# Editing a nanobody against a bacterial DUF4258 protein

The nanobody covers a mixed surface on its target, a bacterial DUF4258 domain-containing protein. Strands present aromatic and aliphatic side chains, a helix carries basic ones, and the adjoining loops hold charges of both signs. All structures and binding effects described here are computed rather than measured.

Target sequence: MPYVLTAHAADAMEKRNIRREWLESVLVAPGRKSPDLVDSSLEHWLRIIPEHDNRVLRVIVNIQANPLRVVTLYFDRTVRGQL

Starting nanobody: EVQLLESGGGLVQAGDSLRLSCAASGRTSSIKLMGWFRQAPGKEREFVAAIRWRSGITYYADSVKGRFTISRDNAKNTVYLQMNSLKPEDTAIYYCAAALFLPDNIDEFEDAVDYWGQGTQVTVSS

Co-folded model of the target and the binder:
């Protein structure tokens, strides 16, 4: 699936030590998708990352962009074990 | 980039009040949520309060409800934490935090924070 990173998302990946293969696994096979609370162009795509202690990676994407645009991402400790 | 600068910390007696300020500068138009966390020595950092920038909706940790009030001045890009009826257990470094994208729940705020302030010490003696 084609996608692009915003400058902010690229910085977030570096700052938070997120590997590109983890991001791509979320984009290929998200375990959960939910709409953003206030911005209808955004969705939150979540997946357990077994290679990183089963932590859940939350990827926020603009689904109205073509190609899909990743705007930020972080590991979400609050949903760990709930997917 | 966004920079956050806290002020207003200090040493006070139990029962006193303090007002913390956090001024945001830089590319502040993208901020969606601002708030405060605190960390006492040897403890995990914990959520205190937050305010949605656009709507003004506020959130508080149970331990501070009724005593602390978060507010904002949009013209100054500044968030305030009014802390009343201070207790020794409120002693901590208080950190301003900002997120450019709203988390699904306030519990996620810490993980969603994009910019942290340097922290300001609040010490409440008995």
């Amino acid at each position: 699936m084609p996608y692009v990173l915003t400058a902010h998302a690229a910085d977030a990946m570096e700052k938070r030590n997120i590997r590109r293969e983890w991001l791509e696994s979320v984009l290929v096979a998200p375990g959960r998708k939910s709409p953003d609370l206030v911005d209808s162009s955004l969705e939150h795509w979540l997946r357990i990352i077994p290679e990183h202690d089963n932590r859940v990676l939350r990827v926020i994407v603009n689904i109205q962009a073509n190609p899909l645009r990743v705007v930020t991402l972080y590991f979400d400790r609050t949903v760990r074990g709930q997917l | 980039e966004v920079q956050l600068l806290e002020s207003g910390g200090g040493l006070v007696q139990a029962g006193d009040s303090l007002r913390l300020s956090c001024a945001a500068s830089g590319r502040t138009s993208s901020i969606k949520l601002m708030g405060w966390f605190r960390q006492a020595p040897g403890k995990e950092r914990e959520f205190v309060a937050a305010i949605r920038w656009r709507s003004g909706i506020t959130y508080y940790a149970d331990s501070v409800k009724g005593r602390f009030t978060i507010s904002r001045d949009n013209a100054k890009n500044t968030v305030y934490l009014q802390m009343n009826s201070l207790k020794p257990e409120d002693t901590a470094i208080y950190y301003c935090a900002a997120a450019l994208f709203l988390p699904d729940n306030i519990d996620e705020f810490e993980d969603a924070v994009d910019y942290w302030g340097q922290g300001t010490q609040v010490t409440v003696s008995s």

Residues are numbered sequentially along each chain, not by an antibody scheme. The starting binder meets the target mainly through its CDR3 loop, where Leu100, Phe101 and Leu102 pack against the surface and several acidic side chains pair with target Arg16, Arg58 and Arg77. Each edit is made on the best design so far, called the working design, and compared with it.

Design 1. S55G, in CDR2, is predicted to strengthen binding greatly and is kept. Neither serine nor glycine makes steady contact with the target. Elsewhere, binder Glu108 gains packing against target Arg58 and Tyr74, while it and binder Asp107 stop packing against target Thr78. Glycine's backbone freedom may let the loops settle differently, but no direct contact explains the gain.

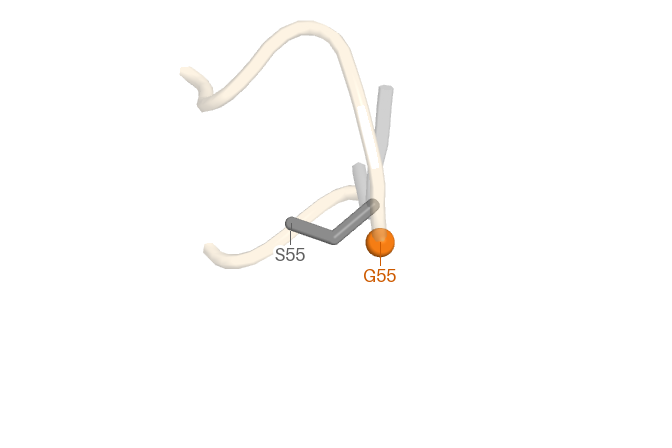
S55G, with the old side chain in gray and the new in orange; target residues, blue in close-ups, are too distant to appear here. Throughout, dashed lines are the polar contacts of just the one model drawn; the text goes by what most predictions agree on, which may be fewer bonds.

Design 2. L100G, in CDR3, is expected to enhance affinity and joins S55G in the working design. Both residues only graze target His8, so the leucine has little contact to lose. Neighboring binder Phe101 moves from target Leu42 and Val71 to His44 and Tyr74, and this more aromatic setting may account for the gain. Meanwhile, binder Asp104 loses its salt bridge to target Arg58 and ends up near the like charge of target Asp36.

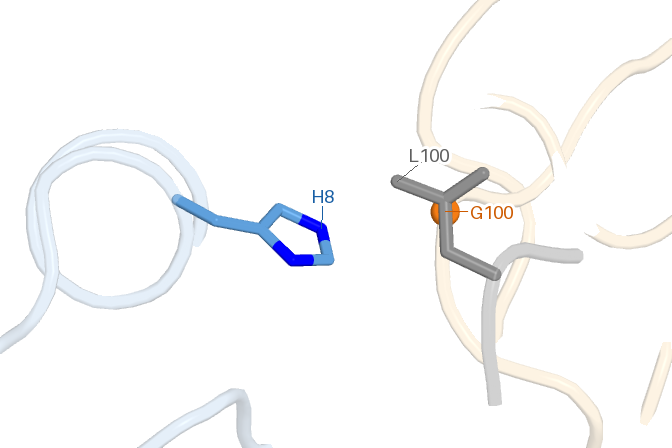
L100G beside target His8.

Design 3. E108D, in CDR3, is predicted to weaken binding sharply and is discarded. The shorter acid keeps the salt bridge to target Arg58 and the hydrogen bond to Tyr74, and adds one to Thr78. Its packing shifts from target Asp76 to Tyr74, however, and binder Phe101 loses its own packing on that tyrosine. Reach seems to matter here as well as charge.

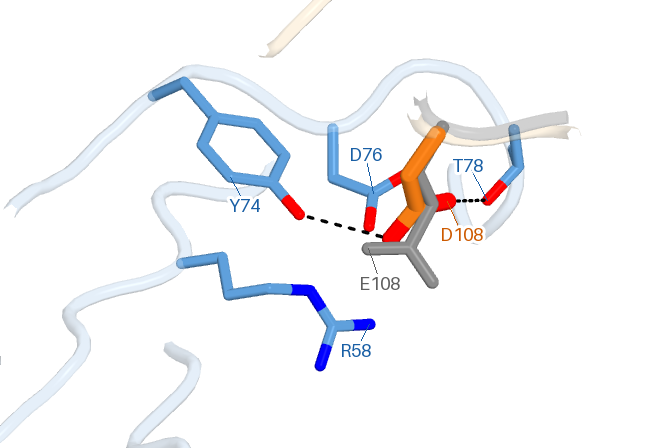
E108D with target Arg58, Tyr74, Asp76 and Thr78.

Design 4. With L102P in CDR3, affinity is expected to fall steeply, so leucine stays. It only brushes target Asp36 and Val38, and proline makes no lasting contact. The cost is probably indirect: proline restricts the backbone, and adjacent binder Phe101 slips from target His44 and Tyr74 toward Val71.

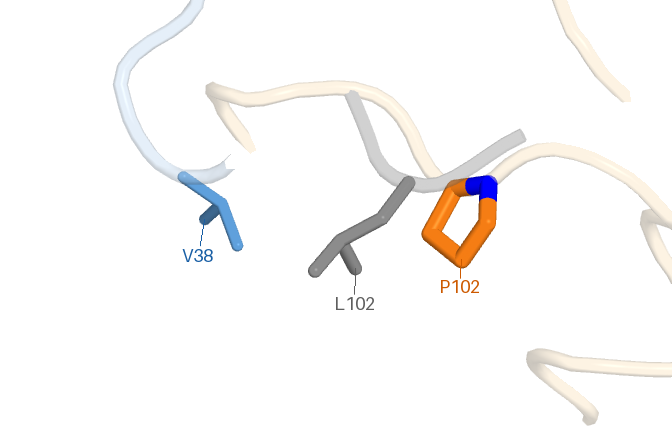
L102P near target Val38.

Design 5. D114Q, late in CDR3, is predicted to weaken binding greatly and is dropped. Aspartate grips the target helix through a salt bridge to Arg16, packing and a hydrogen bond with His8, and a backbone hydrogen bond with Lys15. With neutral glutamine, the binder adopts a different pose in which this residue merely skims target Leu37 and Val38. This suggests that the aspartate helps set the binder's orientation.

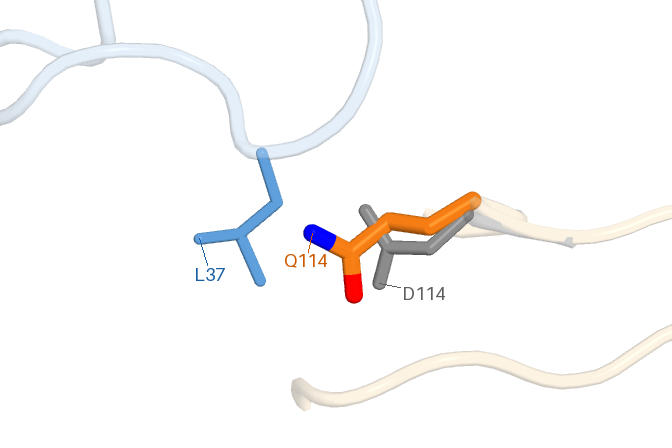
D114Q near target Leu37, with the old binder laid onto the new pose.

Design 6. D114P is expected to reduce affinity severely, and the working design stands. The binder cannot be placed reliably, so there are no new contacts to interpret. Proline lacks both the carboxylate and the backbone NH of aspartate, which plausibly leaves it unable to hold the target helix.

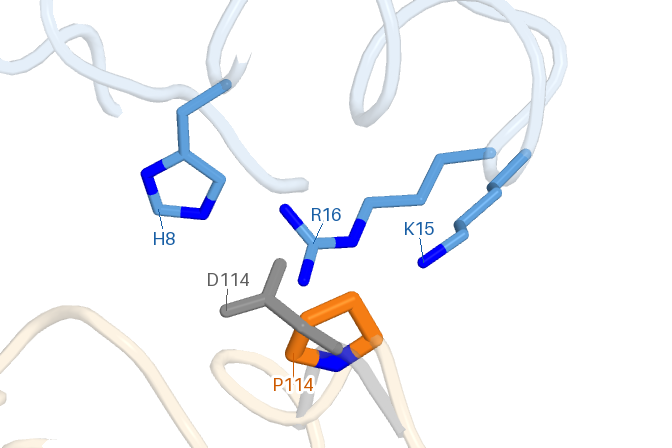
D114P laid onto the earlier design's pose, with target His8, Lys15 and Arg16.

Design 7. D104N, in CDR3, is predicted to strengthen binding, and the working design now carries it along with S55G and L100G. Aspartate packs against target Leu37 and hydrogen-bonds to its backbone, but lies close to negatively charged target Asp36. Asparagine keeps the Leu37 contacts and adds a hydrogen bond to the backbone of target Pro35 and packing against His44. The likely benefit is that a similarly sized amide removes the repulsion while supplying a hydrogen-bond donor.

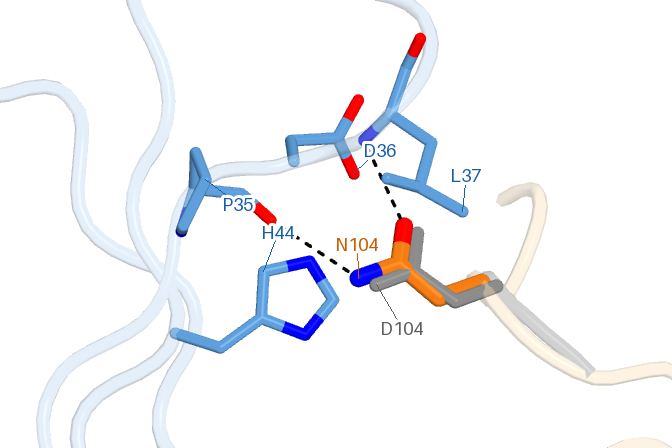
D104N with target Pro35, Asp36, Leu37 and His44.

Design 8. N104S is expected to reduce affinity greatly, so asparagine remains. Serine still rests against target Leu37 and finds a hydrogen bond to Asp36, but gives up the bonds to the target backbone and the packing on His44. Binder Phe101 and Glu108 also lose packing. A neutral polar group is apparently insufficient without asparagine's reach and shape.

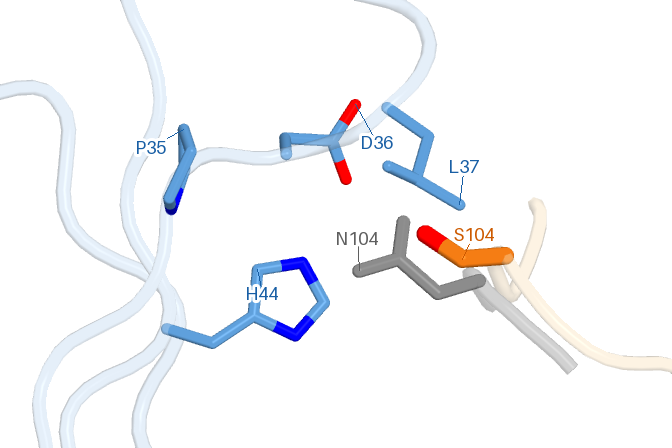
N104S with target Pro35, Asp36, Leu37 and His44.

Design 9. Y115F, at the end of CDR3, leaves predicted binding about the same and is not adopted. Either ring makes only glancing contact with target Lys15, so the tyrosine hydroxyl appears to contribute little.

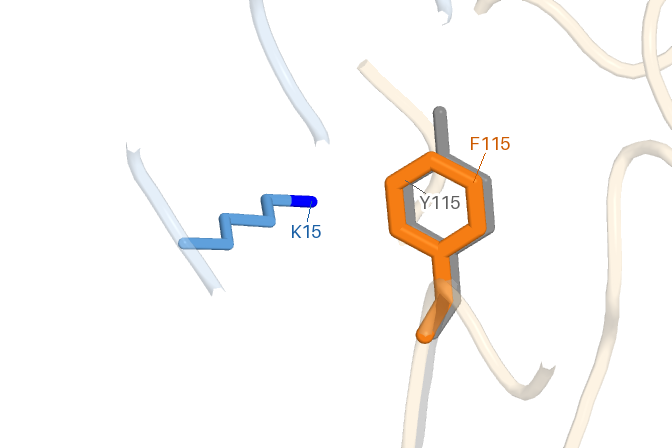
Y115F beside target Lys15.

Design 10. P103F, in CDR3, is predicted to weaken binding substantially and is set aside. Proline hardly meets target Tyr74, whereas phenylalanine packs against it. Binder Glu108 also shifts onto that tyrosine, while binder Phe101 and Asp111 lose their packing there. The bulky ring may displace more useful contacts, and removing proline may loosen the loop.

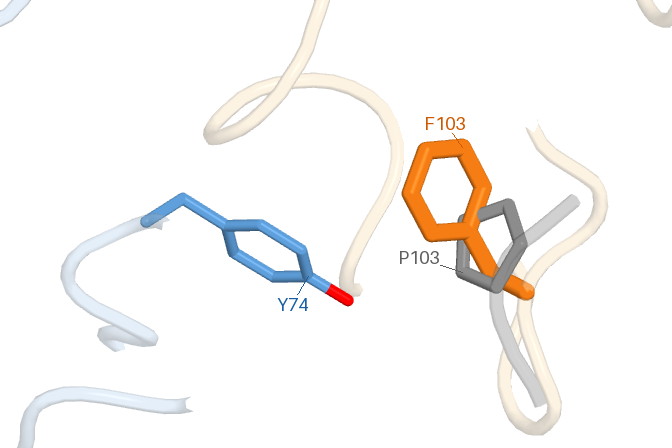
P103F beside target Tyr74.

Design 11. E108K is expected to reduce affinity, so glutamate is retained. The reversal replaces the salt bridge to target Arg58 with a pairing of like charges and removes the hydrogen bond to Tyr74. Binder Phe101 also leaves target His44, Ile60 and Tyr74 for His8 and Val71. Lysine does form a salt bridge with target Asp76 and a hydrogen bond with Thr78, which may soften the loss.

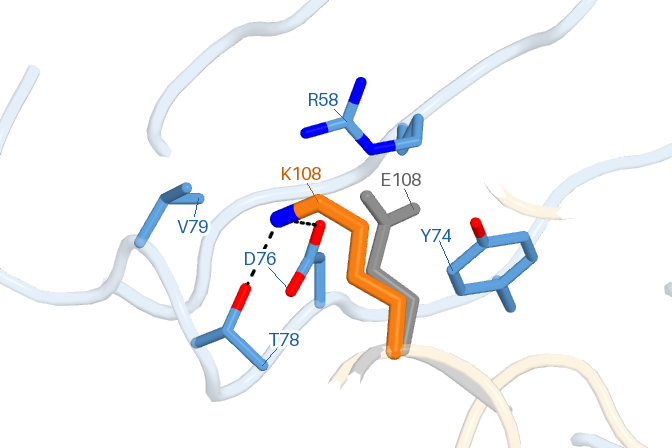
E108K among target Arg58, Tyr74, Asp76, Thr78 and Val79.

Design 12. After D107S in CDR3, expected affinity is essentially unchanged, and the edit is not kept. Aspartate and serine both just brush target Thr78, consistent with a peripheral position where charge counts for little.

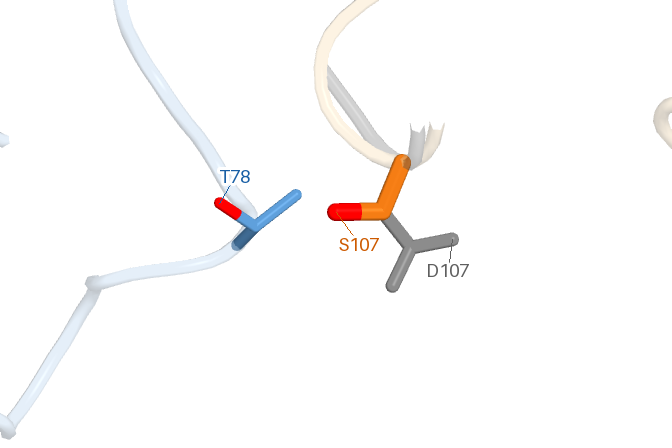
D107S near target Thr78.

Design 13. F101H, in CDR3, is predicted to weaken binding and is discarded. Phenylalanine lies against target His44, Ile60, Thr72 and Tyr74. Histidine keeps only the Ile60 and Thr72 packing and adds a hydrogen bond to target Asp36. The smaller, more polar ring seems to lose more in aromatic contact than that bond returns.

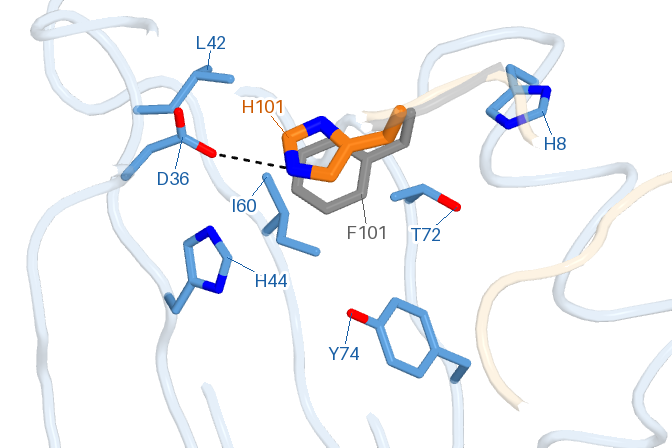
F101H among target residues including Asp36, His44, Ile60, Thr72 and Tyr74.

Design 14. Y115E is predicted to have little effect on binding, so tyrosine stays. Glutamate turns a faint contact with target Lys15 into a salt bridge. An ion pair at the edge of an interface competes with water, which may explain why this one brings no clear gain.

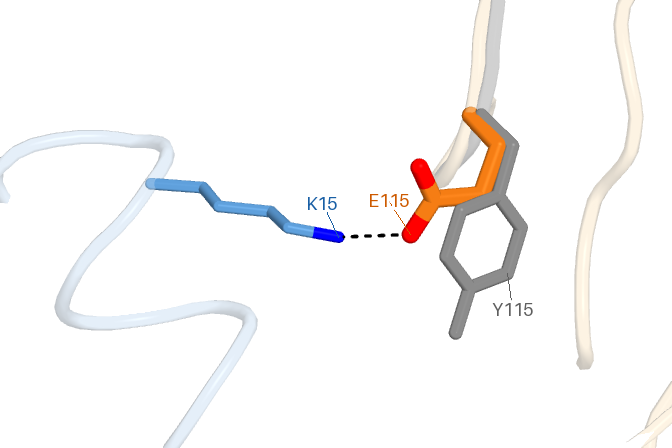
Y115E beside target Lys15.

Design 15. D114L is expected to reduce affinity sharply and is not carried forward. Leucine packs against target Ala12 and Lys15 but forfeits aspartate's hydrogen bonds and its salt bridge to target Arg16. Taken with the glutamine and proline designs, this suggests that the helix needs a polar, charged partner that hydrophobic packing cannot replace.

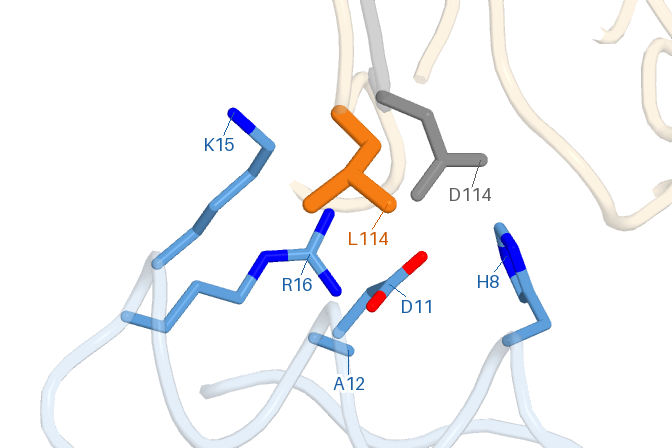
D114L with target His8, Asp11, Ala12, Lys15 and Arg16.

Design 16. R52H, in CDR2, makes no appreciable difference to predicted affinity, and the working design is unchanged. Arginine only grazes target Val38 and histidine has no persistent contact, so there is apparently little to lose.

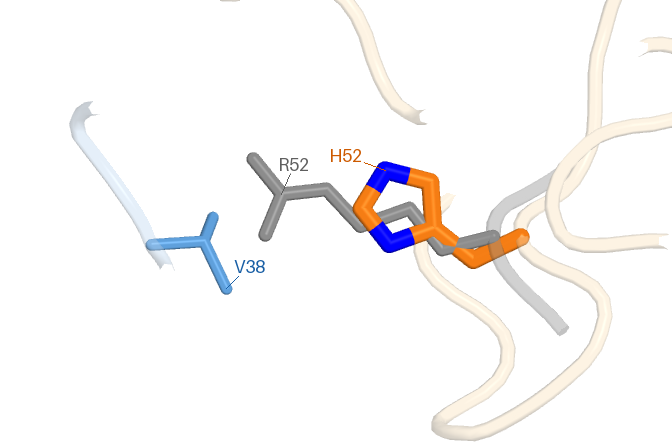
R52H near target Val38.

Design 17. D111Q, in CDR3, is predicted to weaken binding greatly and is dropped. Aspartate holds target Arg77 by a salt bridge and a hydrogen bond to its backbone, and packs against target Tyr74, Phe75 and Arg77. Glutamine retains only the packing on Tyr74 and Arg77. Relief from the nearby negative charge of target Asp76 does not seem to compensate.

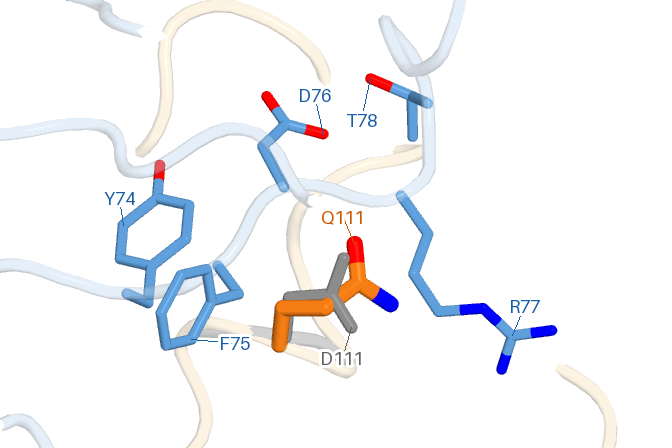
D111Q with target Tyr74, Phe75, Asp76, Arg77 and Thr78.

Design 18. E108G is expected to reduce affinity by a wide margin, so glutamate stays. Glycine merely skims target Thr78, losing the salt bridge to Arg58, the hydrogen bond to Tyr74 and the packing on Arg58 and Asp76. Binder Phe101 leaves target His44, Ile60 and Tyr74. Every replacement of binder Glu108 disturbs that ring, suggesting that the glutamate helps position the loop.

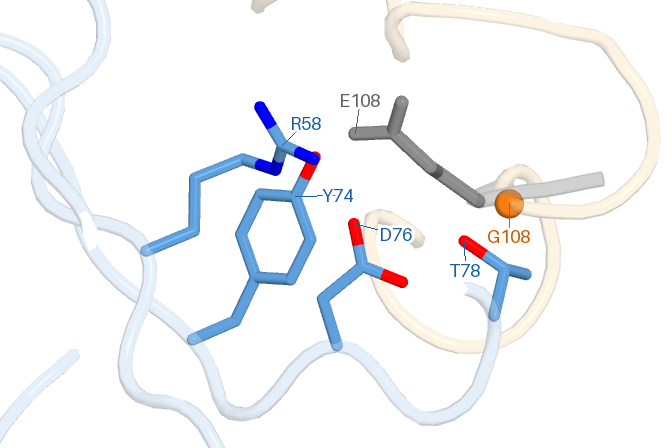
E108G with target Arg58, Tyr74, Asp76 and Thr78.

Design 19. D111E is predicted to weaken binding and is not kept. Glutamate preserves the charge and still packs against target Tyr74 and Arg77, yet like glutamine it loses the salt bridge, the bond to the Arg77 backbone and the contact with target Phe75. The extra methylene probably carries the carboxylate past its partners.

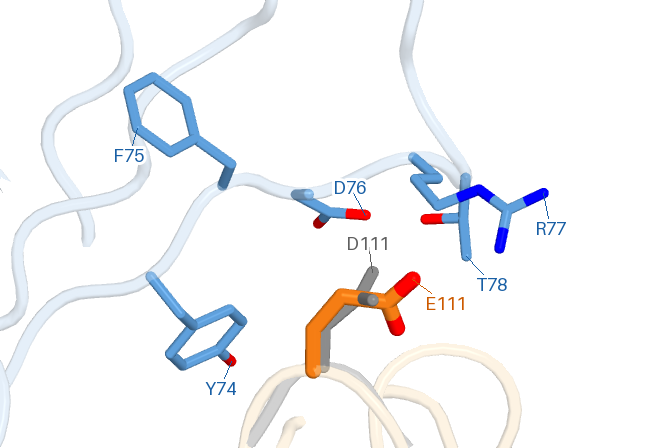
D111E with target Tyr74, Phe75, Asp76, Arg77 and Thr78.

The best design overall is design 7, which combines S55G, L100G and D104N. It is predicted to bind far more strongly than the starting nanobody, and its interface is modelled with confidence.

Final nanobody: EVQLLESGGGLVQAGDSLRLSCAASGRTSSIKLMGWFRQAPGKEREFVAAIRWRGGITYYADSVKGRFTISRDNAKNTVYLQMNSLKPEDTAIYYCAAAGFLPNNIDEFEDAVDYWGQGTQVTVSS

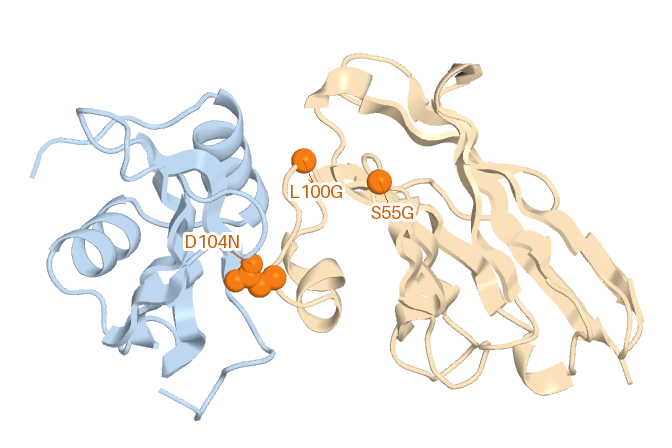
The whole final complex, with the target pale blue, the binder pale orange and the side chains that differ from the start as orange spheres.

Against this target, the predictions favor a CDR3 with precisely placed acids. Binder Asp114 engages target His8, Lys15 and Arg16, binder Asp111 holds target Arg77, and binder Glu108 links target Arg58 and Tyr74. At binder positions 108 and 111, even the other acid fares worse. Binder Phe101 supplies a nonpolar ring for target His44, Ile60, Thr72 and Tyr74, while binder Asn104 offers a neutral amide to the target backbone beside Asp36. Binder Glu110 pairs with target Arg77, and binder Ala112 and Val113 make backbone hydrogen bonds with target Arg16, though no edit tests these positions.

The predictions also favor glycine at binder positions 55 and 100, probably through effects on loop shape, and are indifferent to the edits tried at 52, 107 and 115. They argue against removing or resizing the anchoring acids, putting proline at 102 or phenylalanine at 103, and shrinking the side chains at 101 or 104. A new contact is best judged alongside what it displaces, especially the packing of binder Phe101 against target Tyr74.